# Reshaping a nanobody against a replication initiation factor domain

The starting design was a 123-residue nanobody, modelled against a replication initiation factor domain-containing protein from Gammaproteobacteria.

Target sequence: MDYHVTRADACVDWVEEGLFDSLSAHLIAYAKDNGISINQQGDWARGQARTLYLGSPQSPVRICLYEKGYEQGGGAPLDWTRLEVRVKPK

Starting nanobody: QVQLQESGGGLVQAGGSLRLSCTTSGLTDSIRSVSWFRQAPGEEREFVGAIIVSNGGTDYADSVKGRFTISRDNAKNTFYLQMNSLKTEDTAVYYCAADVPDDDRIGHSTYYWGQGTQVTVSS

Modelled complex:
């Protein structure tokens, strides 16, 4: 039985050098091609502690891509990328 | 909520090995990663390494890379820190932490911490 949920979430993690750069570039291009709002937080100039949001807070689908390693703290950089997707009805 | 308990700490000679355990309980299906940190007296807490639950991917601080290995036993809800070629500078209280993404805020997590276990490396 498939039940329509009020909100569906996915969370995917990778440890891979360069993945945040490549995936964020693809997502930004996709968002621009489809008129999807983009919000970028963190230090994009230095490539540190970056967060990319696609979709407004009111959107039925919202995507967040971020450098998870900087969130952990403790002074060690990581090539750890996390993708979160939230899906809600209208 | 998630509870964590570290064990396996103790006194070991430099060059030796020790395996720490982190046993998780509670809402363990919500854990996305487990990390190890350490803190020596008078120092800030330092990241040691992490394991991603979904795919087993690991990453380590440069100071321990090649010497420490994180693994898990899903049947026991237990994560391990295998420490080899120990040095006196590895002396610290070691903590494990579980990362649980927030339900109400995309891109945010709650962290649950154990009480820590002492590792002392003598020369």
């Amino acid at each position: 039985m498939d039940y329509h949920v009020t909100r569906a979430d996915a969370c995917v993690d990778w440890v891979e050098e360069g993945l945040f750069d490549s995936l964020s570039a693809h997502l930004i291009a996709y968002a621009k091609d489809n008129g999807i709002s983009i919000n970028q937080q963190g230090d994009w100039a230095r490539g540190q502690a970056r967060t990319l949001y696609l979709g407004s807070p009111q959107s039925p689908v919202r995507i967040c891509l971020y450098e998870k390693g900087y969130e952990q703290g403790g002074g060690a950089p990581l090539d750890w990328t996390r993708l979160e997707v939230r899906v809600k009805p209208k | 909520q998630v509870q964590l308990q570290e064990s396996g700490g103790g006194l070991v000679q430099a060059g030796g090995s020790l395996r720490l355990s982190c046993t998780t309980s509670g809402l363990t299906d919500s854990i996305r990663s487990v990390s190890w940190f350490r803190q020596a007296p008078g120092e800030e807490r330092e990241f040691v390494g992490a394991i991603i639950v979904s795919n087993g991917g690991t990453d380590y601080a440069d100071s321990v890379k090649g010497r420490f290995t994180i693994s898990r036993d899903n049947a026991k809800n237990t994560f391990y820190l295998q420490m080899n070629s120990l040095k006196t500078e590895d002396t610290a209280v070691y903590y494990c932490a579980a990362d649980v993404p927030d339900d109400d805020r995309i891109g945010h997590s709650t962290y649950y911490w154990g009480q820590g276990t002492q590792v002392t490396v003598s020369s």

Nothing was measured in a lab; all structures and effects here were computed. Residues are numbered sequentially along each chain rather than by an antibody scheme, and every substitution is in the binder.

The nanobody laid CDR3 across the target's strands, with I106 among target Y53, R62, C64, E84 and R86, while Y111 reached a target helix bearing K68, E71 and Q72. CDR1 and CDR2 gathered around target W80, and framework residues F37 and F47 met target Q72 and the loop after it.

1. The first candidate was S33K, in CDR1, where the serine rested against target W80. Here was the call: predicted binding was sharply down. No reliable pose emerged. A long, positive side chain probably fitted poorly beside W80, with target K68 and R82 nearby.

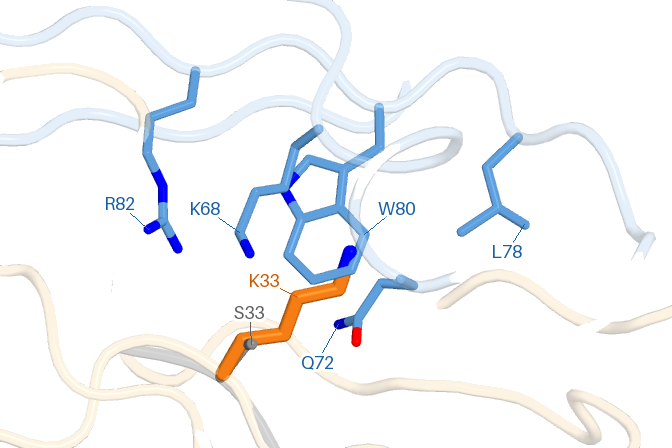
S33K overlaid on the earlier pose near target K68, W80 and R82, with the old side chain gray, the new one orange and target residues blue. Dashes in these pictures mark polar contacts in a single prediction; the text follows the consensus of the predictions, so the two can differ.

2. S109P replaced a CDR3 serine that hydrogen-bonded to target R82. This variant gained predicted affinity and became the best design so far. Proline packed against target Y66 and E71, and binder R32 formed a salt bridge with target E84. The ring may have both filled space and stiffened the loop.

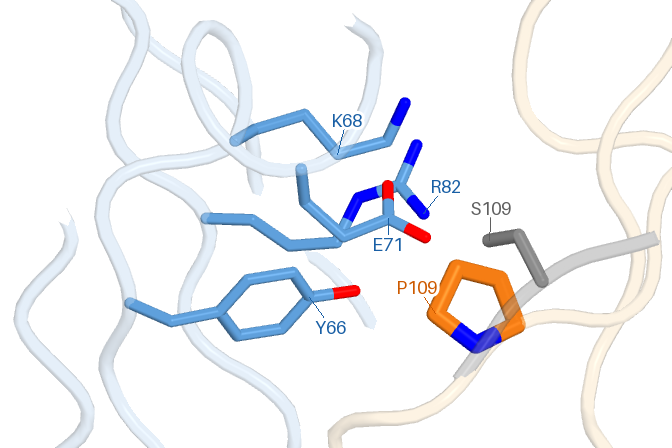
S109P with target Y66, E71 and R82.

3. R32K altered the CDR1 arginine that now touched target C11, R82 and E84. It hurt predicted binding. Lysine kept only the C11 contact, suggesting that positive charge alone could not replace arginine's reach and broad tip.

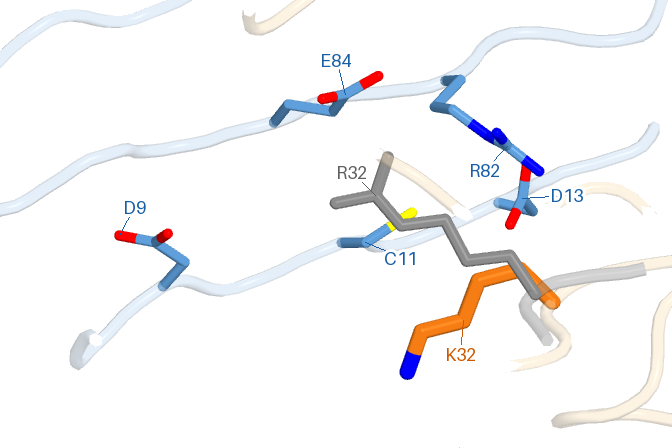
R32K with target C11, R82 and E84.

4. S33M put methionine in place of the serine next to target W80. What happened to predicted binding was that it fell steeply. Methionine touched target K68 as well as W80, but binder F37 lost target Q72. Since an uncharged residue also fared badly, size was the likelier problem.

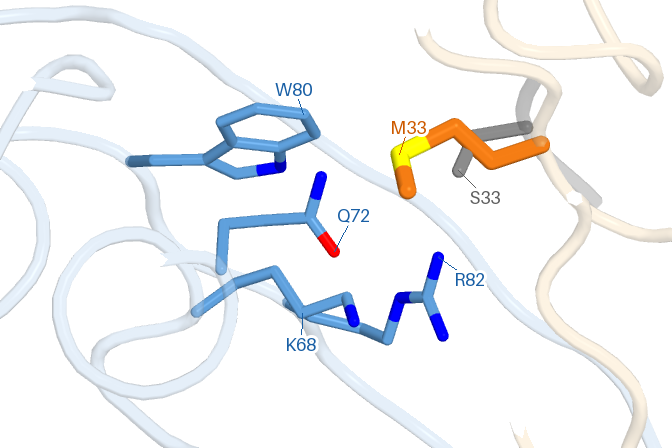
S33M with target K68, Q72 and W80.

5. R32S shortened the arginine lying across target C11, R82 and E84. The modelled interaction suffered badly. Serine hydrogen-bonded to R82 but reached neither C11 nor E84, so it presumably left too much of this surface uncovered.

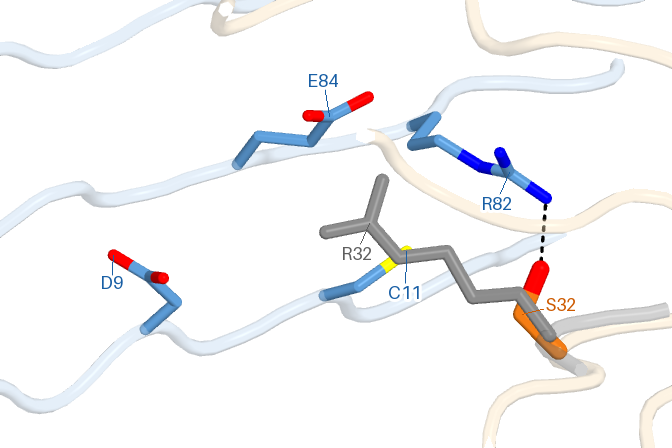
R32S with target C11, R82 and E84.

6. D102Y changed a CDR3 aspartate whose backbone hydrogen-bonded to target R7. The prediction was that binding was far down, with no dependable placement of the binder. A backbone bond need not depend on the side chain, so the contacts offered little explanation, although negative charge may have suited the nearby arginine.

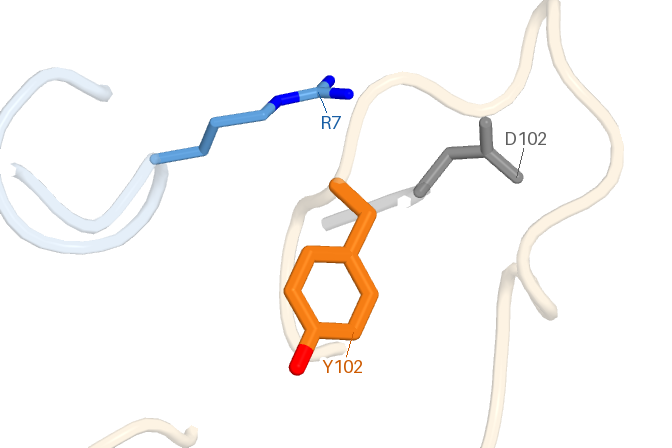
D102Y with target R7.

7. G107W added a large ring system to a CDR3 glycine whose backbone bonded to target E84. The variant lost predicted affinity. Tryptophan spread over target Y53, R62, C64 and their neighbors, while binder I106 lost its hold on Y53 and R62. The newcomer seemed to compete for a patch that was already occupied.

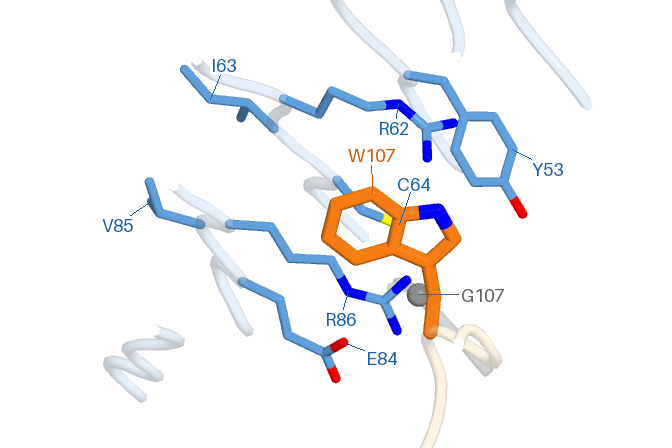
G107W with target Y53, R62, C64, E84 and R86.

8. Next came S35D, at a CDR1 serine hydrogen-bonded to target Q72. It greatly hurt predicted binding, and the complex could not be modelled with confidence. Burying a charge where a small, neutral hydroxyl had sat was probably costly.

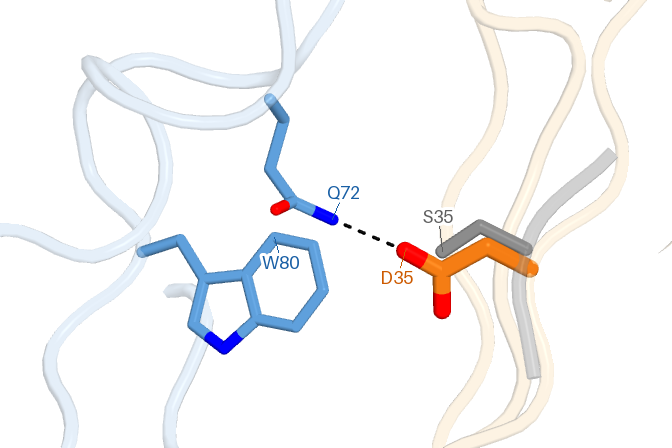
S35D with target Q72 and W80.

9. Y111E replaced the CDR3 tyrosine that hydrogen-bonded to target K68, E71 and Q72 and leaned on the last two. Predicted binding dropped sharply, leaving no trustworthy pose. Glutamate lacked the ring's packing surface and may have been repelled by E71.

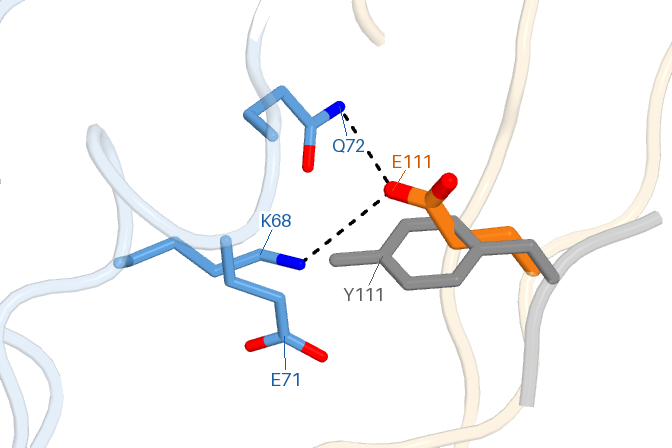
Y111E with target K68, E71 and Q72.

10. I52K swapped a CDR2 isoleucine that lay against target D13. The computed interaction suffered heavily, and the binder's position became uncertain. Although lysine might have paired with D13, nearby target V15 and W80 probably favored a nonpolar side chain.

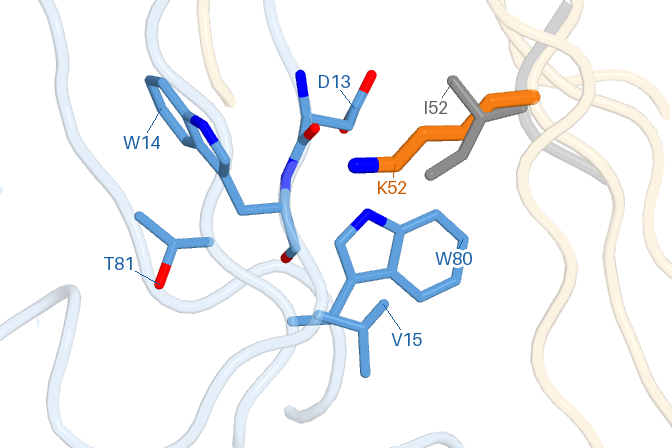
I52K overlaid on the earlier pose near target D13, V15 and W80.

11. I106K changed the CDR3 isoleucine nestled against target R62, I63, C64, E84 and R86, its backbone bonded to target Y53. Here was the call: binding was expected to be much weaker. No convincing pose was found. Lysine would have brought positive charge between two arginines, whose long stems can instead cradle a nonpolar group.

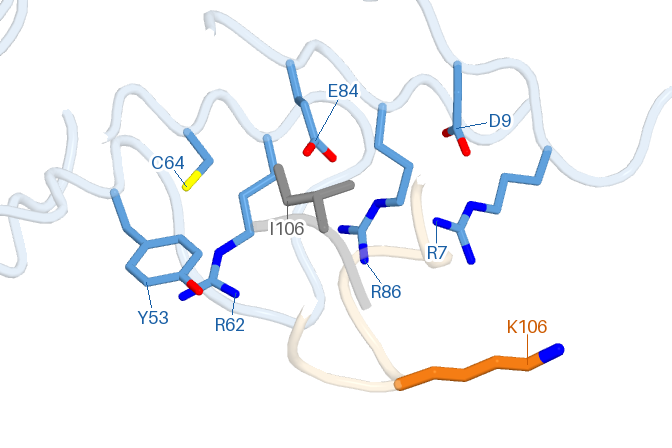
I106K overlaid on the earlier pose near target R62, C64 and R86.

12. I106L moved the branch point of that same isoleucine, in the patch around target R62, C64 and R86. The variant gained predicted affinity and, with P109 retained, became the best design so far. Leucine kept the backbone bond to target Y53 and also packed against that residue, so its shape may have fitted better. Binder R32 lost its salt bridge to target E84, which was therefore apparently dispensable here.

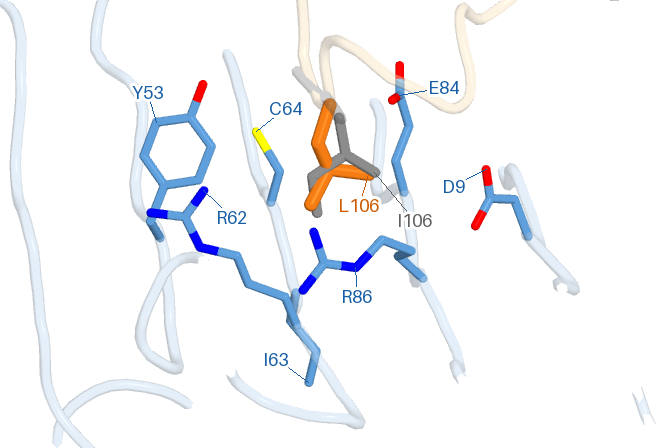
I106L with target Y53, R62, C64 and R86.

13. L106N put an amide in place of the leucine touching target Y53, R62, C64, E84 and R86. It hurt predicted binding severely and gave no reliable pose. Asparagine is close to leucine in shape, which pointed to polarity as the cause.

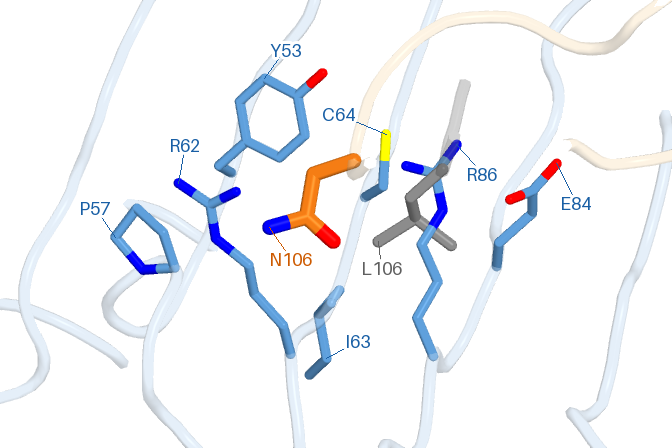
L106N with target Y53, R62, C64 and R86.

14. D99Q neutralized the CDR3 aspartate that formed salt bridges with target K68 and R82. What happened to modelled binding was that it went far down, with no settled pose. Glutamine could offer hydrogen bonds but no countercharge, which this positive pair likely required.

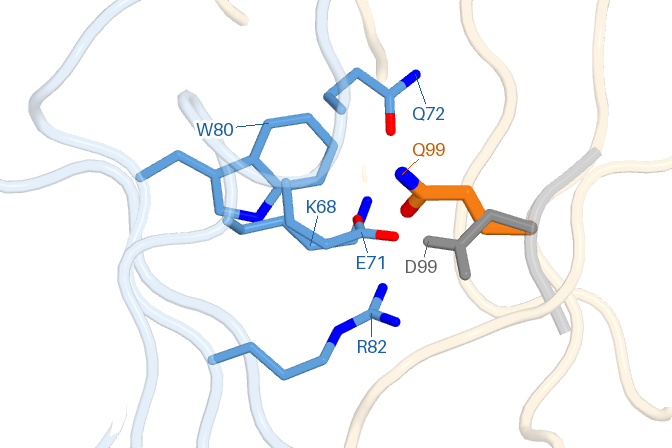
D99Q overlaid on the earlier pose near target K68 and R82.

15. R105D reversed the charge of a CDR3 residue that had no lasting contact with the target. The predicted interaction benefited, and D105 joined P109 and L106 in the best design so far. Aspartate made no lasting contact either, but binder R32 regained target R82 and E84, while binder D99 lost its bridge to target K68. The effect was presumably indirect, perhaps through loop shape or less repulsion from the target's arginines.

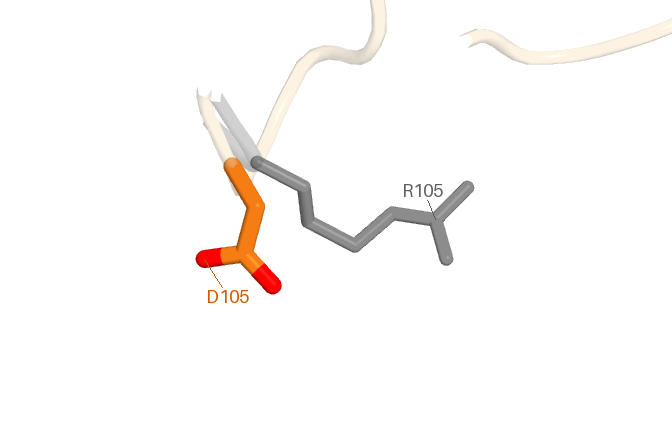
R105D, with no target residue close enough to be drawn.

16. P109G removed the proline ring lying against target Y66 and E71. The call was that predicted binding was steeply down. Glycine made no persistent contact, and binder Y111 stopped packing against E71. Both lost surface and a floppier loop could have contributed.

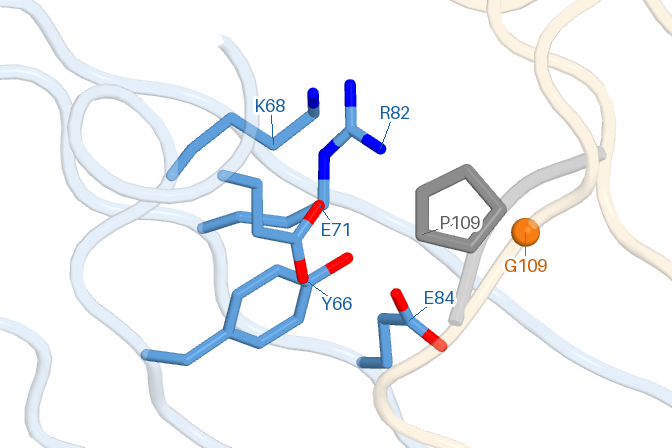
P109G with target Y66 and E71.

17. S33W set a tryptophan where serine touched target W80. The variant lost much of its predicted affinity and could not be placed confidently. As with lysine and methionine, the site seemed to lack room for a large side chain.

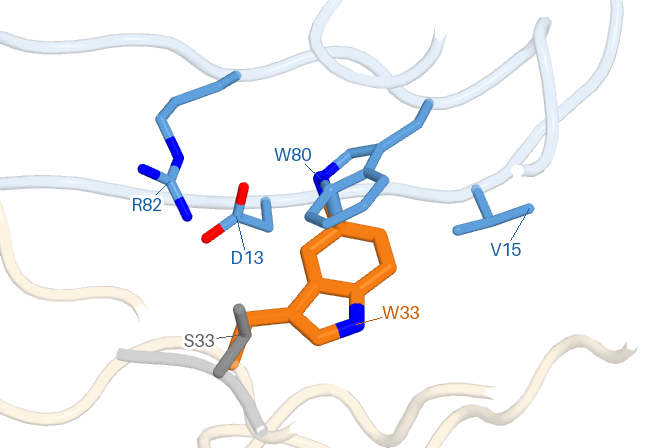
S33W with target W80 and R82.

18. Then came P109E, again replacing the proline beside target Y66 and E71. It hurt predicted binding greatly. Glutamate hydrogen-bonded to Y66 and formed salt bridges with target K68 and R82, but also sat near the negative charges of target E71 and E84. Repulsion and the loss of proline's rigidity may have outweighed the new bonds.

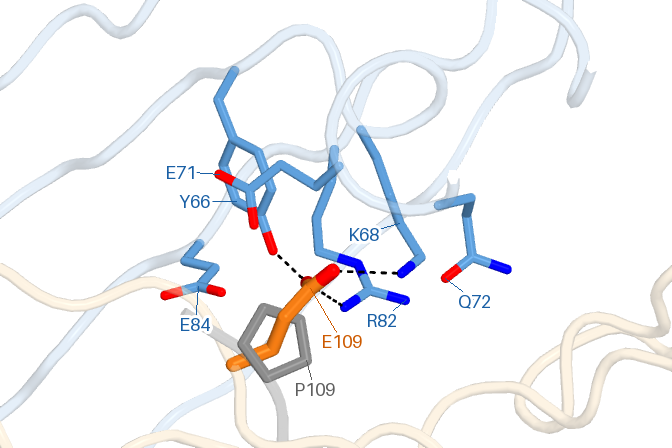
P109E with target Y66, K68, E71, R82 and E84.

19. L106N was tried again, now alongside D105, at the leucine touching target R62, C64 and R86. Predicted binding fell a long way, once more without a dependable pose. The neighboring aspartate apparently did not relieve the preference for a nonpolar side chain.

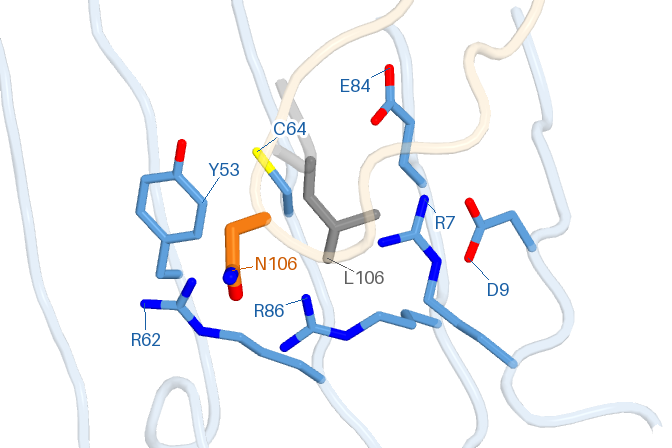
L106N overlaid on the earlier pose near target R62, C64 and R86.

The best design overall carried R105D, I106L and S109P, all in CDR3. Its interface was modelled with confidence, and it was predicted to bind far better than the starting design.

Final nanobody: QVQLQESGGGLVQAGGSLRLSCTTSGLTDSIRSVSWFRQAPGEEREFVGAIIVSNGGTDYADSVKGRFTISRDNAKNTFYLQMNSLKTEDTAVYYCAADVPDDDDLGHPTYYWGQGTQVTVSS

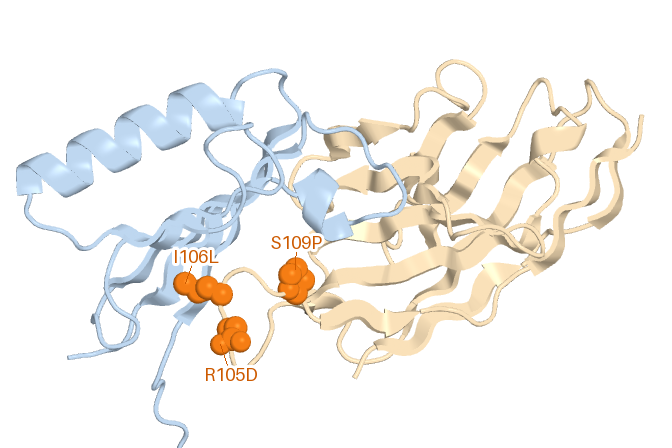
The whole final complex, with the target pale blue, the binder pale orange and the side chains that differ from the start as orange spheres.

For this target, the predictions favored a CDR3 with a nonpolar residue at 106, preferably leucine, against target R62, C64 and R86, and proline at 109 against target Y66 and E71. They favored binder D99 facing target R82, binder Y111 on the target helix, glycine at 107, and aspartate at 102 and 105. In CDR1 and CDR2, they preferred arginine at 32 across target C11 and E84, small serines at 33 and 35 beside target W80 and Q72, and isoleucine at 52.

The predictions argued against bulk at binder positions 33 and 107, polar side chains at 106, glycine or glutamate at 109, new charges at 35, 52 and 111, and neutralizing 99 or 102. Added contacts did not reliably mean stronger predicted binding, and the favored substitutions either refined the packing of CDR3 or changed its charge just outside the interface.